The target was the energy transducer TonB from Mucilaginibacter.

Target sequence: MIRKTLFVLFILLAPLSQTRAQTGTTDTTIYSKVDKAPKFAGGDKELIRFLNRNTRYPWHARNNNIQGTVQVSFVVETDGTLTNFKIIKSVAPDLDAESIRVMHSSPKWKPGKKTGKPVRTLHQVPISFTLIPG

Starting minibinder sequence: MNEKDKYLKLAENFQIVDKFFKLIKDEDKKEFYELIQDMLFDLSPEELAKEIYKKIKKKYPGVKIKNPEELYKFLKQ

The two are predicted to dock like this:
């Protein structure tokens, strides 16, 4: 029966069409505009809770009533890790350093998406340092 | 050292100061801060703890801390 020979030819052609995993092409672009923004796991409410629990008020800033909002930027990677931390709006050296430390300690985020695919996304988070009179 | 690592070092140094300041009198904190404030930017956390140890032993010679390494381990916690 000729059917066995046809089967072998089909198998040989299938490996050629499989061409090794050409998945090695990595998009290294950092996007500022995406279809779906990156998000802290559980959303903004959970981000606020994380910051409230984990941000420390350094003694010098507290003792001198130094207050304000530090703006921190970073890249949310496609695996949800945070990289490329920068201070965009500075307040004081100790508050700036604490803002980087707390964001560096963040759990993984949901990555930003463009055309349904995770992409590296530039993101900013404000971190407020406020002293309540009392 | 990259920018992130600089900030992480600074944050650890400020935390070391905060923990140290829990061990001393409130009226001494401003004087100690003035002595160490420039070191916060220049020294590693371990080097900072060594300098703090020297100043503790000078001001409080009866303190029970055996060596700078013991102080660093306590302050790092």

Nothing here was measured: every structure and every effect on binding was predicted.

We began with Y33→T in the binder's second helix, and the calculation strongly disfavored it. The tyrosine had rested against the target's W59 and H60, whereas with threonine the binder could not be placed reliably. A short, branched side chain probably could not reach those two rings.

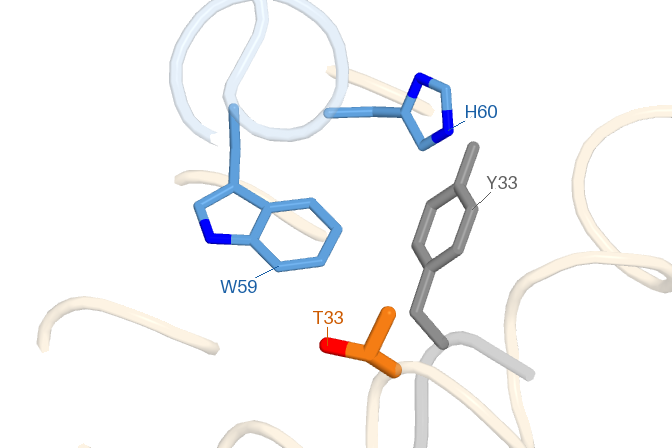
Binder edit Y33→T beside target W59 and H60, with the old side chain in gray, the new one in orange and target residues in blue. Only one of the repeated predictions is pictured each time, with dashes for its possible hydrogen bonds; the discussion ignores those that don't recur across predictions.

With Y33→F, predicted binding was essentially unchanged. Phenylalanine kept both contacts, and binder L10 picked up one with target P93. The ring therefore seemed to matter more than the hydroxyl. The starting design remained the running best.

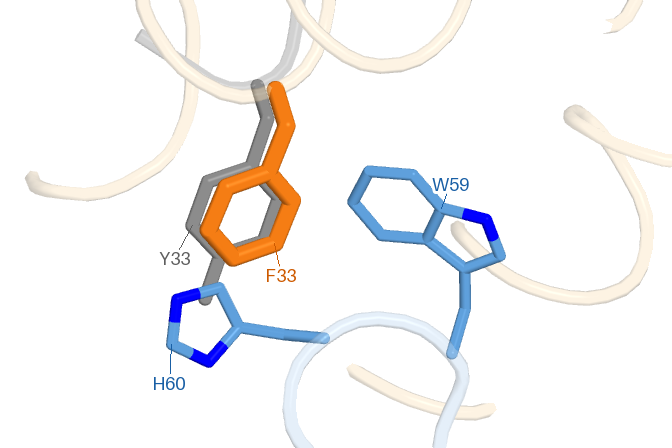
Binder edit Y33→F beside target W59 and H60.

The next variant combined E3→K and D18→T in the first helix, and was predicted to be very damaging. Binder E3 had only grazed target K86, but D18 had lain against target P58 and W59 and hydrogen-bonded to the W59 backbone. No dependable pose emerged. Loss of that bond was a plausible cause, though the two edits could not be separated.

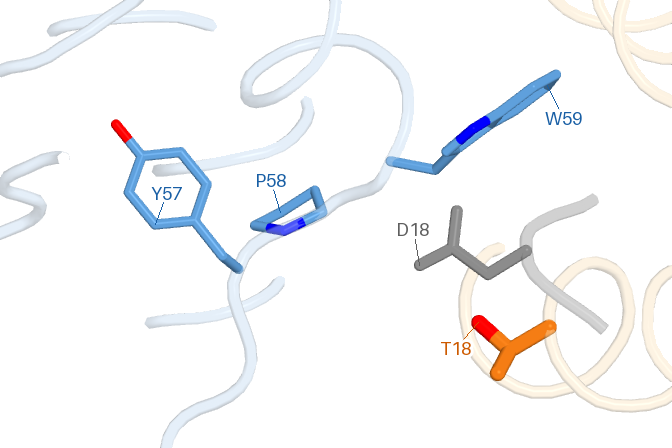
Binder edit D18→T with target Y57, P58 and W59.

E3→V, on its own, was expected to reduce affinity. It traded a glancing contact with target K86 for an equally faint one with F85, which explained little. Valine's modest helix propensity, or the loss of a negative charge near the lysine, may have contributed.

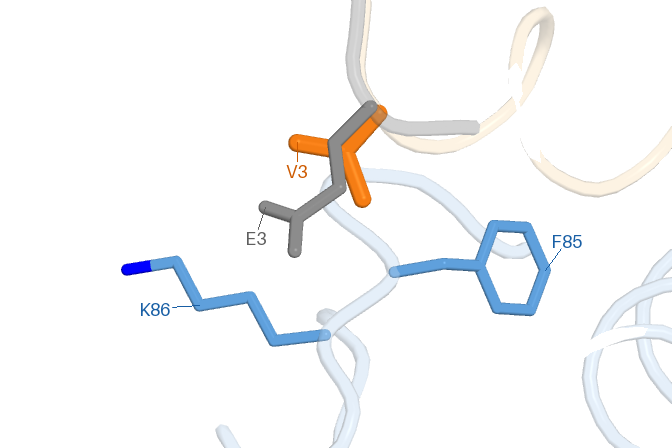
Binder edit E3→V near target F85 and K86.

With F14→S, in the first helix, the modelled interaction got stronger. The phenylalanine had pressed against target D94, while serine just brushed D94 and P58. A small polar group may have suited that acidic neighbor better than a bulky hydrophobic ring. Elsewhere, binder L8 and L10 gained contacts with target I100 and P93, respectively. Binder K4 lost target H104, and D18 stopped packing against W59 but kept its hydrogen bond. This variant became the running best.

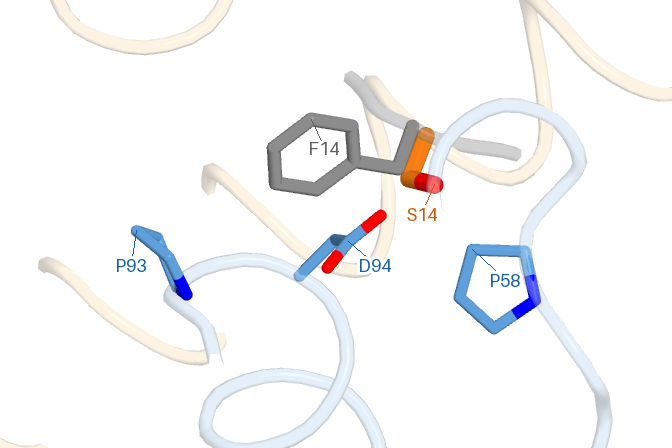
Binder edit F14→S with target P58, P93 and D94.

On that background, F21→V in the first helix together with F41→Y in the second sharply reduced predicted binding. Binder position 21 still touched target W59, and position 41 still touched P93, so no partner was lost. Valine may have covered less of the tryptophan, or the added hydroxyl may have fitted poorly by the proline.

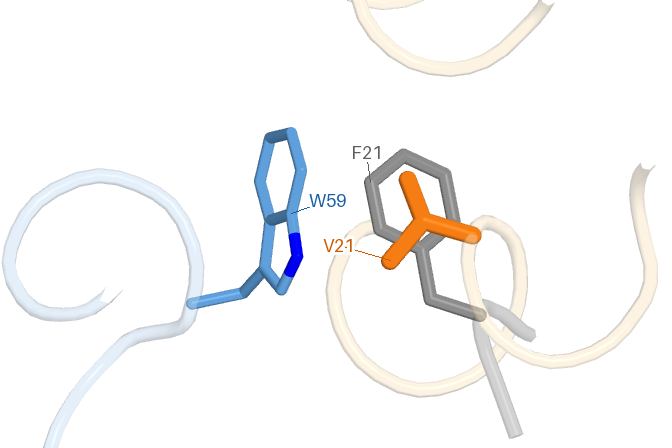
Binder edit F21→V beside target W59.

F74→Y, in the binder's fourth helix, was heavily disfavored by the calculation. Neither residue made lasting contact with the target, so the interface offered no explanation.

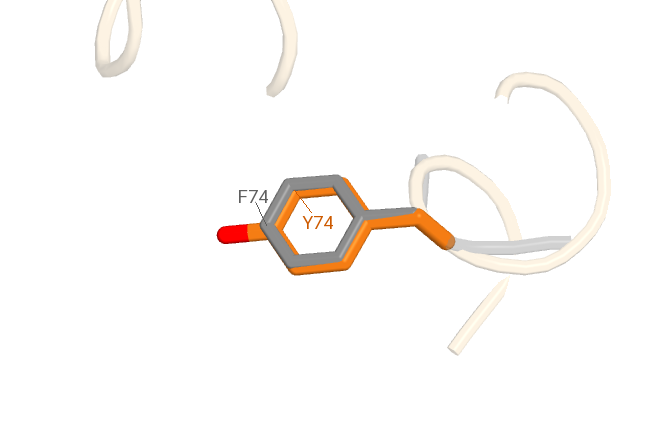
Binder edit F74→Y, with no target residue close enough to draw.

Pairing L8→N with A11→K in the first helix was expected to reduce affinity greatly. Binder L8 had nestled against target I100, R101 and H104, and A11 against A97 and R101. The variant had no trustworthy placement. Either edit could have been responsible: asparagine removed hydrophobic surface, and lysine put a long, positive side chain into a small space beside an arginine.

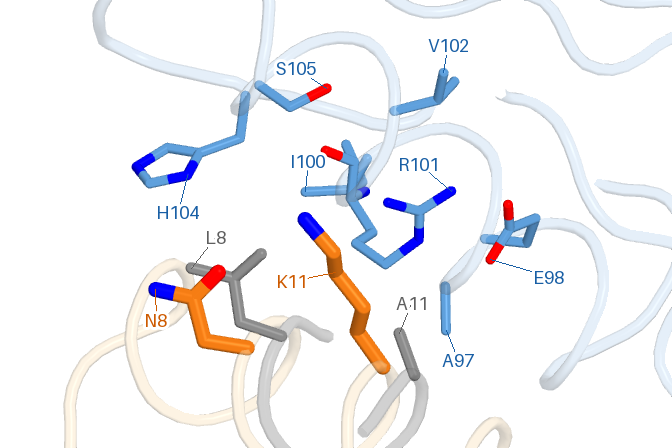
Binder edits L8→N and A11→K, laid onto the earlier design's pose, with target residues including A97, I100, R101 and H104.

E3→D was predicted to be tolerated, without a clear gain, and was not kept. The shorter side chain gave up the faint touch on target K86, so that contact appeared dispensable. Since aspartate kept the charge that valine had removed, an acidic residue may have been useful here.

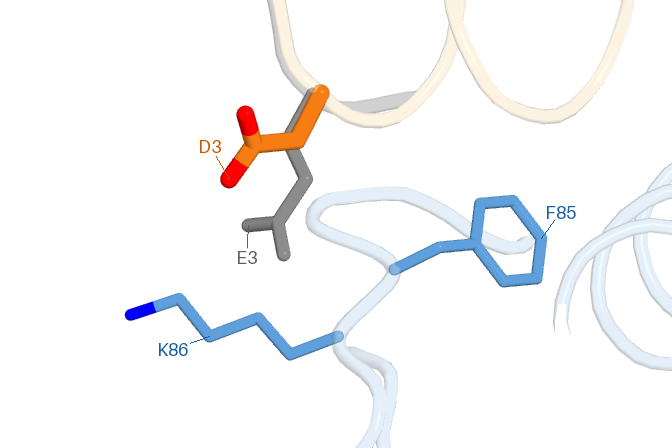
Binder edit E3→D near target F85 and K86.

With F21→N, the modelled interaction got weaker. Asparagine still met target W59, but a small polar amide was presumably a poorer partner for the indole than a phenyl ring had been.

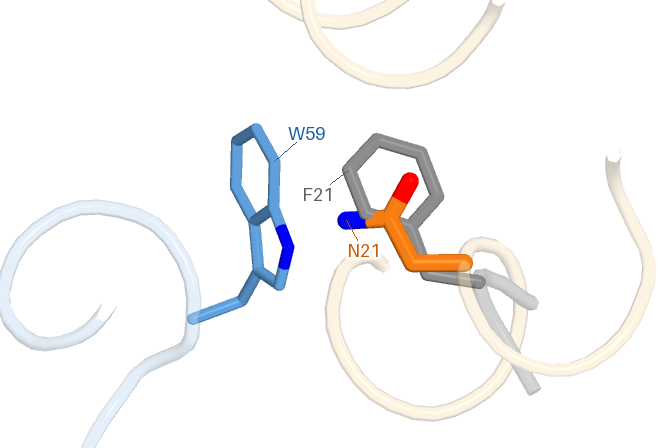
Binder edit F21→N beside target W59.

D18→Y was predicted to be severely damaging. The aspartate had hydrogen-bonded to the backbone of target W59, and with tyrosine no convincing complex was found. A compact carboxylate is well suited to accepting a bond from a backbone amide, and a large ring probably could not reproduce that geometry.

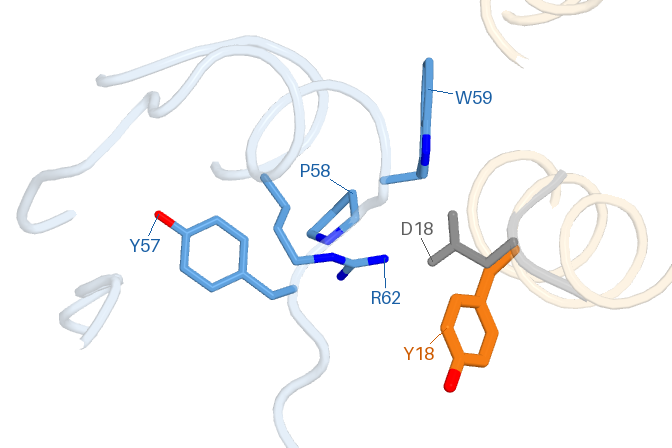
Binder edit D18→Y, laid onto the earlier design's pose, with target Y57, P58, W59 and R62.

D18→P cut predicted binding steeply as well, and again left the pose uncertain. Proline had no side-chain group to bond with the target's W59 backbone, and it may also have distorted the binder's helix. Both substitutions pointed to a specific need for the aspartate.

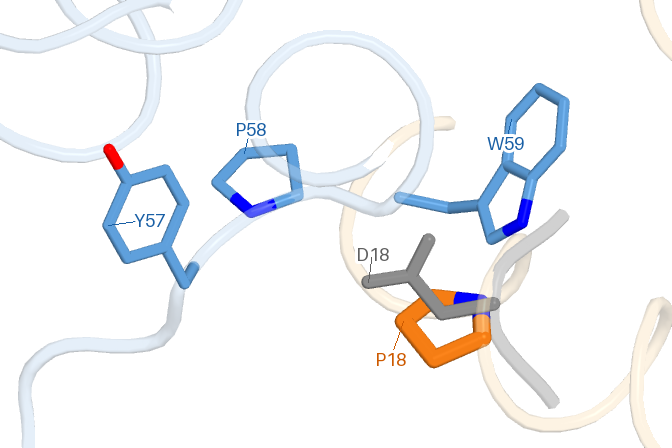
Binder edit D18→P, laid onto the earlier design's pose, with target Y57, P58 and W59.

F21→V, this time alone, was strongly disfavored. Without the ring that had leaned on target W59, the binder found no reliable position. This edit was thus sufficient to account for the earlier result with F41→Y, whose own effect remained unknown. Hydrophobic character alone did not seem enough at binder position 21.

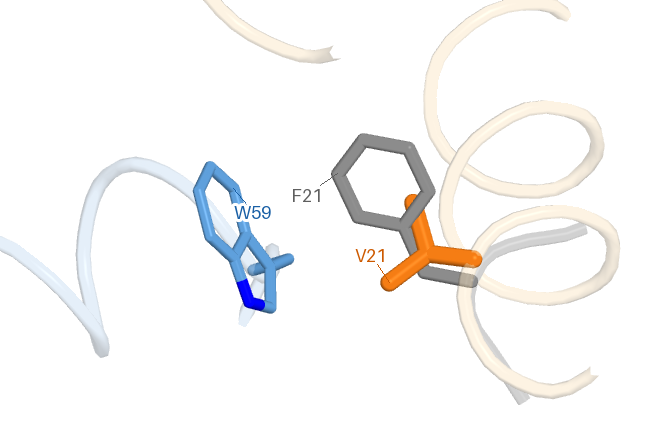
Binder edit F21→V, laid onto the earlier design's pose, beside target W59.

The next variant joined K4→L, in the first helix, with F74→Y, and was expected to enhance affinity. Binder K4 had lain against target F85, whereas leucine settled against H104. Binder L8 lost its contact with target I100, and Y74 stayed out of the interface. Because F74→Y alone had been very damaging in the calculation on the same background, the leucine was the likely source of the gain, perhaps by offering the histidine ring an uncharged, nonpolar surface. It was never tried alone, however, so the edits may have depended on each other. Both joined S14 in the new running best.

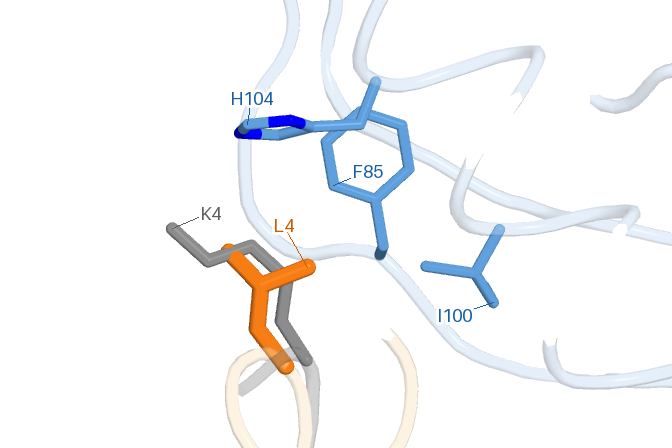
Binder edit K4→L with target F85, I100 and H104.

V63→F, in a binder loop, left predicted binding about the same. Neither side chain engaged the target consistently, and the edit was not carried forward.

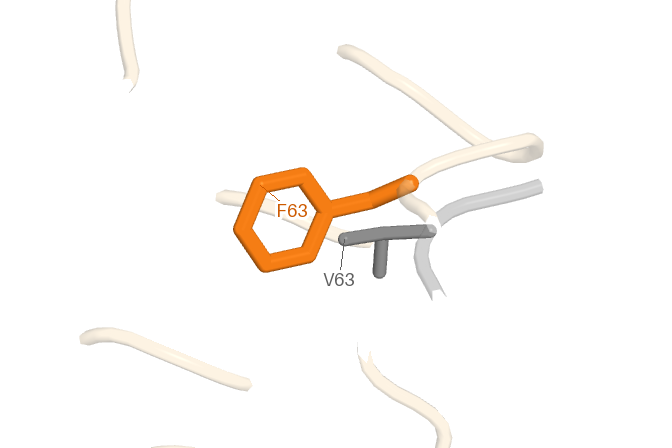
Binder edit V63→F, with no target residue close enough to draw.

With L10→M and F21→R, both in the first helix, the modelled interaction got much weaker. Methionine retained the leucine's contacts with target P93 and A97, and arginine still lay against W59. Around them, binder V17, Y33 and L40 gained contacts with target W59, N63 and H60, respectively. But binder D18 lost its hydrogen bond to the W59 backbone, and K29 lost its contact with that tryptophan. Earlier results at position 21 made arginine the likelier cause, although methionine could not be cleared.

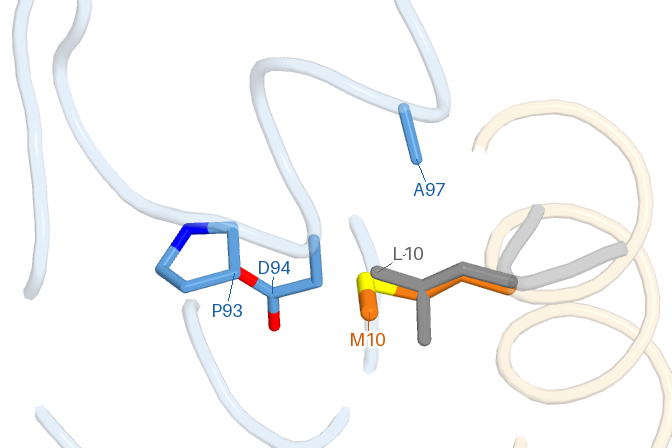
Binder edit L10→M with target P93, D94 and A97.

F20→I in the first helix, combined with Y33→V, was predicted to be damaging. Binder position 20 had no persistent target contact before or after, while V33 kept target W59 but no longer reached H60. Binder L10, V17 and L40 gained contacts with target D94, W59 and H60, respectively, yet the D18 hydrogen bond and the K29 contact with W59 disappeared again. The new contacts apparently did not make up for those lost, though neither edit was isolated.

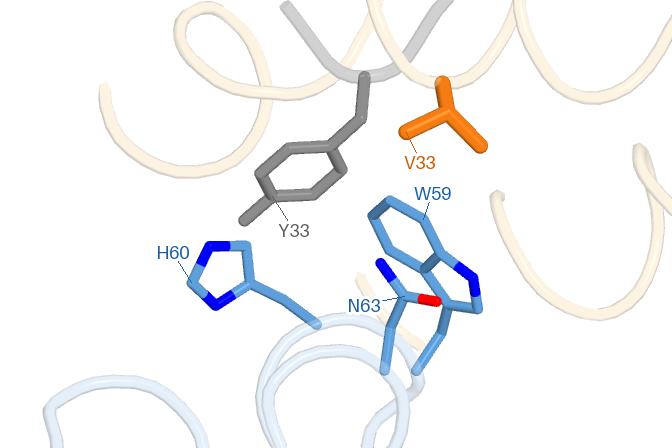
Binder edit Y33→V with target W59, H60 and N63.

The best design overall therefore carried K4→L, F14→S and F74→Y. Its predicted binding was greatly improved over the start, and its interface was modelled with confidence.

Final sequence: MNELDKYLKLAENSQIVDKFFKLIKDEDKKEFYELIQDMLFDLSPEELAKEIYKKIKKKYPGVKIKNPEELYKYLKQ

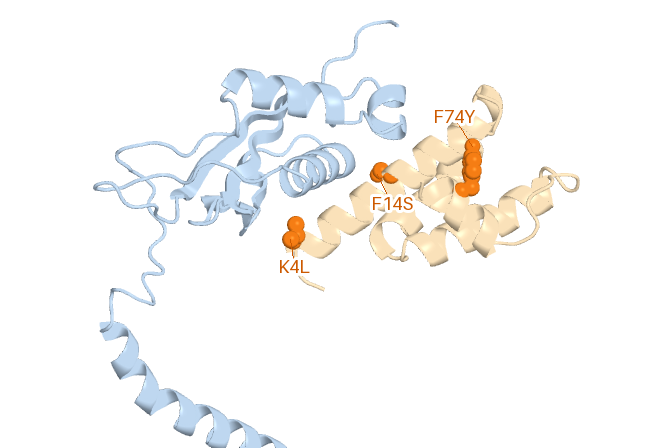
The whole final complex, with the target in pale blue, the binder in pale orange and the side chains from K4→L, F14→S and F74→Y as orange spheres.

So what did this target want from a binder? The predictions spoke most clearly around target W59. They favored aspartate at binder position 18 to bond with its backbone, phenylalanine at 21 to lie against it, and an aromatic ring at 33, either tyrosine or phenylalanine, to span W59 and H60. Binder K29 also touched the tryptophan, but was never varied.

Along the target helix from P93 to H104, the favored design presented a largely nonpolar face of L4, Y7, L8, L10, a small A11 and F41. Support for these was less direct, since Y7 was never edited and the others changed only in paired edits. Binder Q15, against target R56, was also untested. Near target D94, the predictions preferred a small polar serine to phenylalanine at binder position 14, and at position 3 they leaned toward an acidic residue.

The calculations argued against replacing binder D18, giving up the rings at 21 or 33, and putting polar and charged residues together at 8 and 11. They also disfavored Y74 without the accompanying L4, and variants that gained new contacts while losing the hydrogen bond to the target's W59 backbone.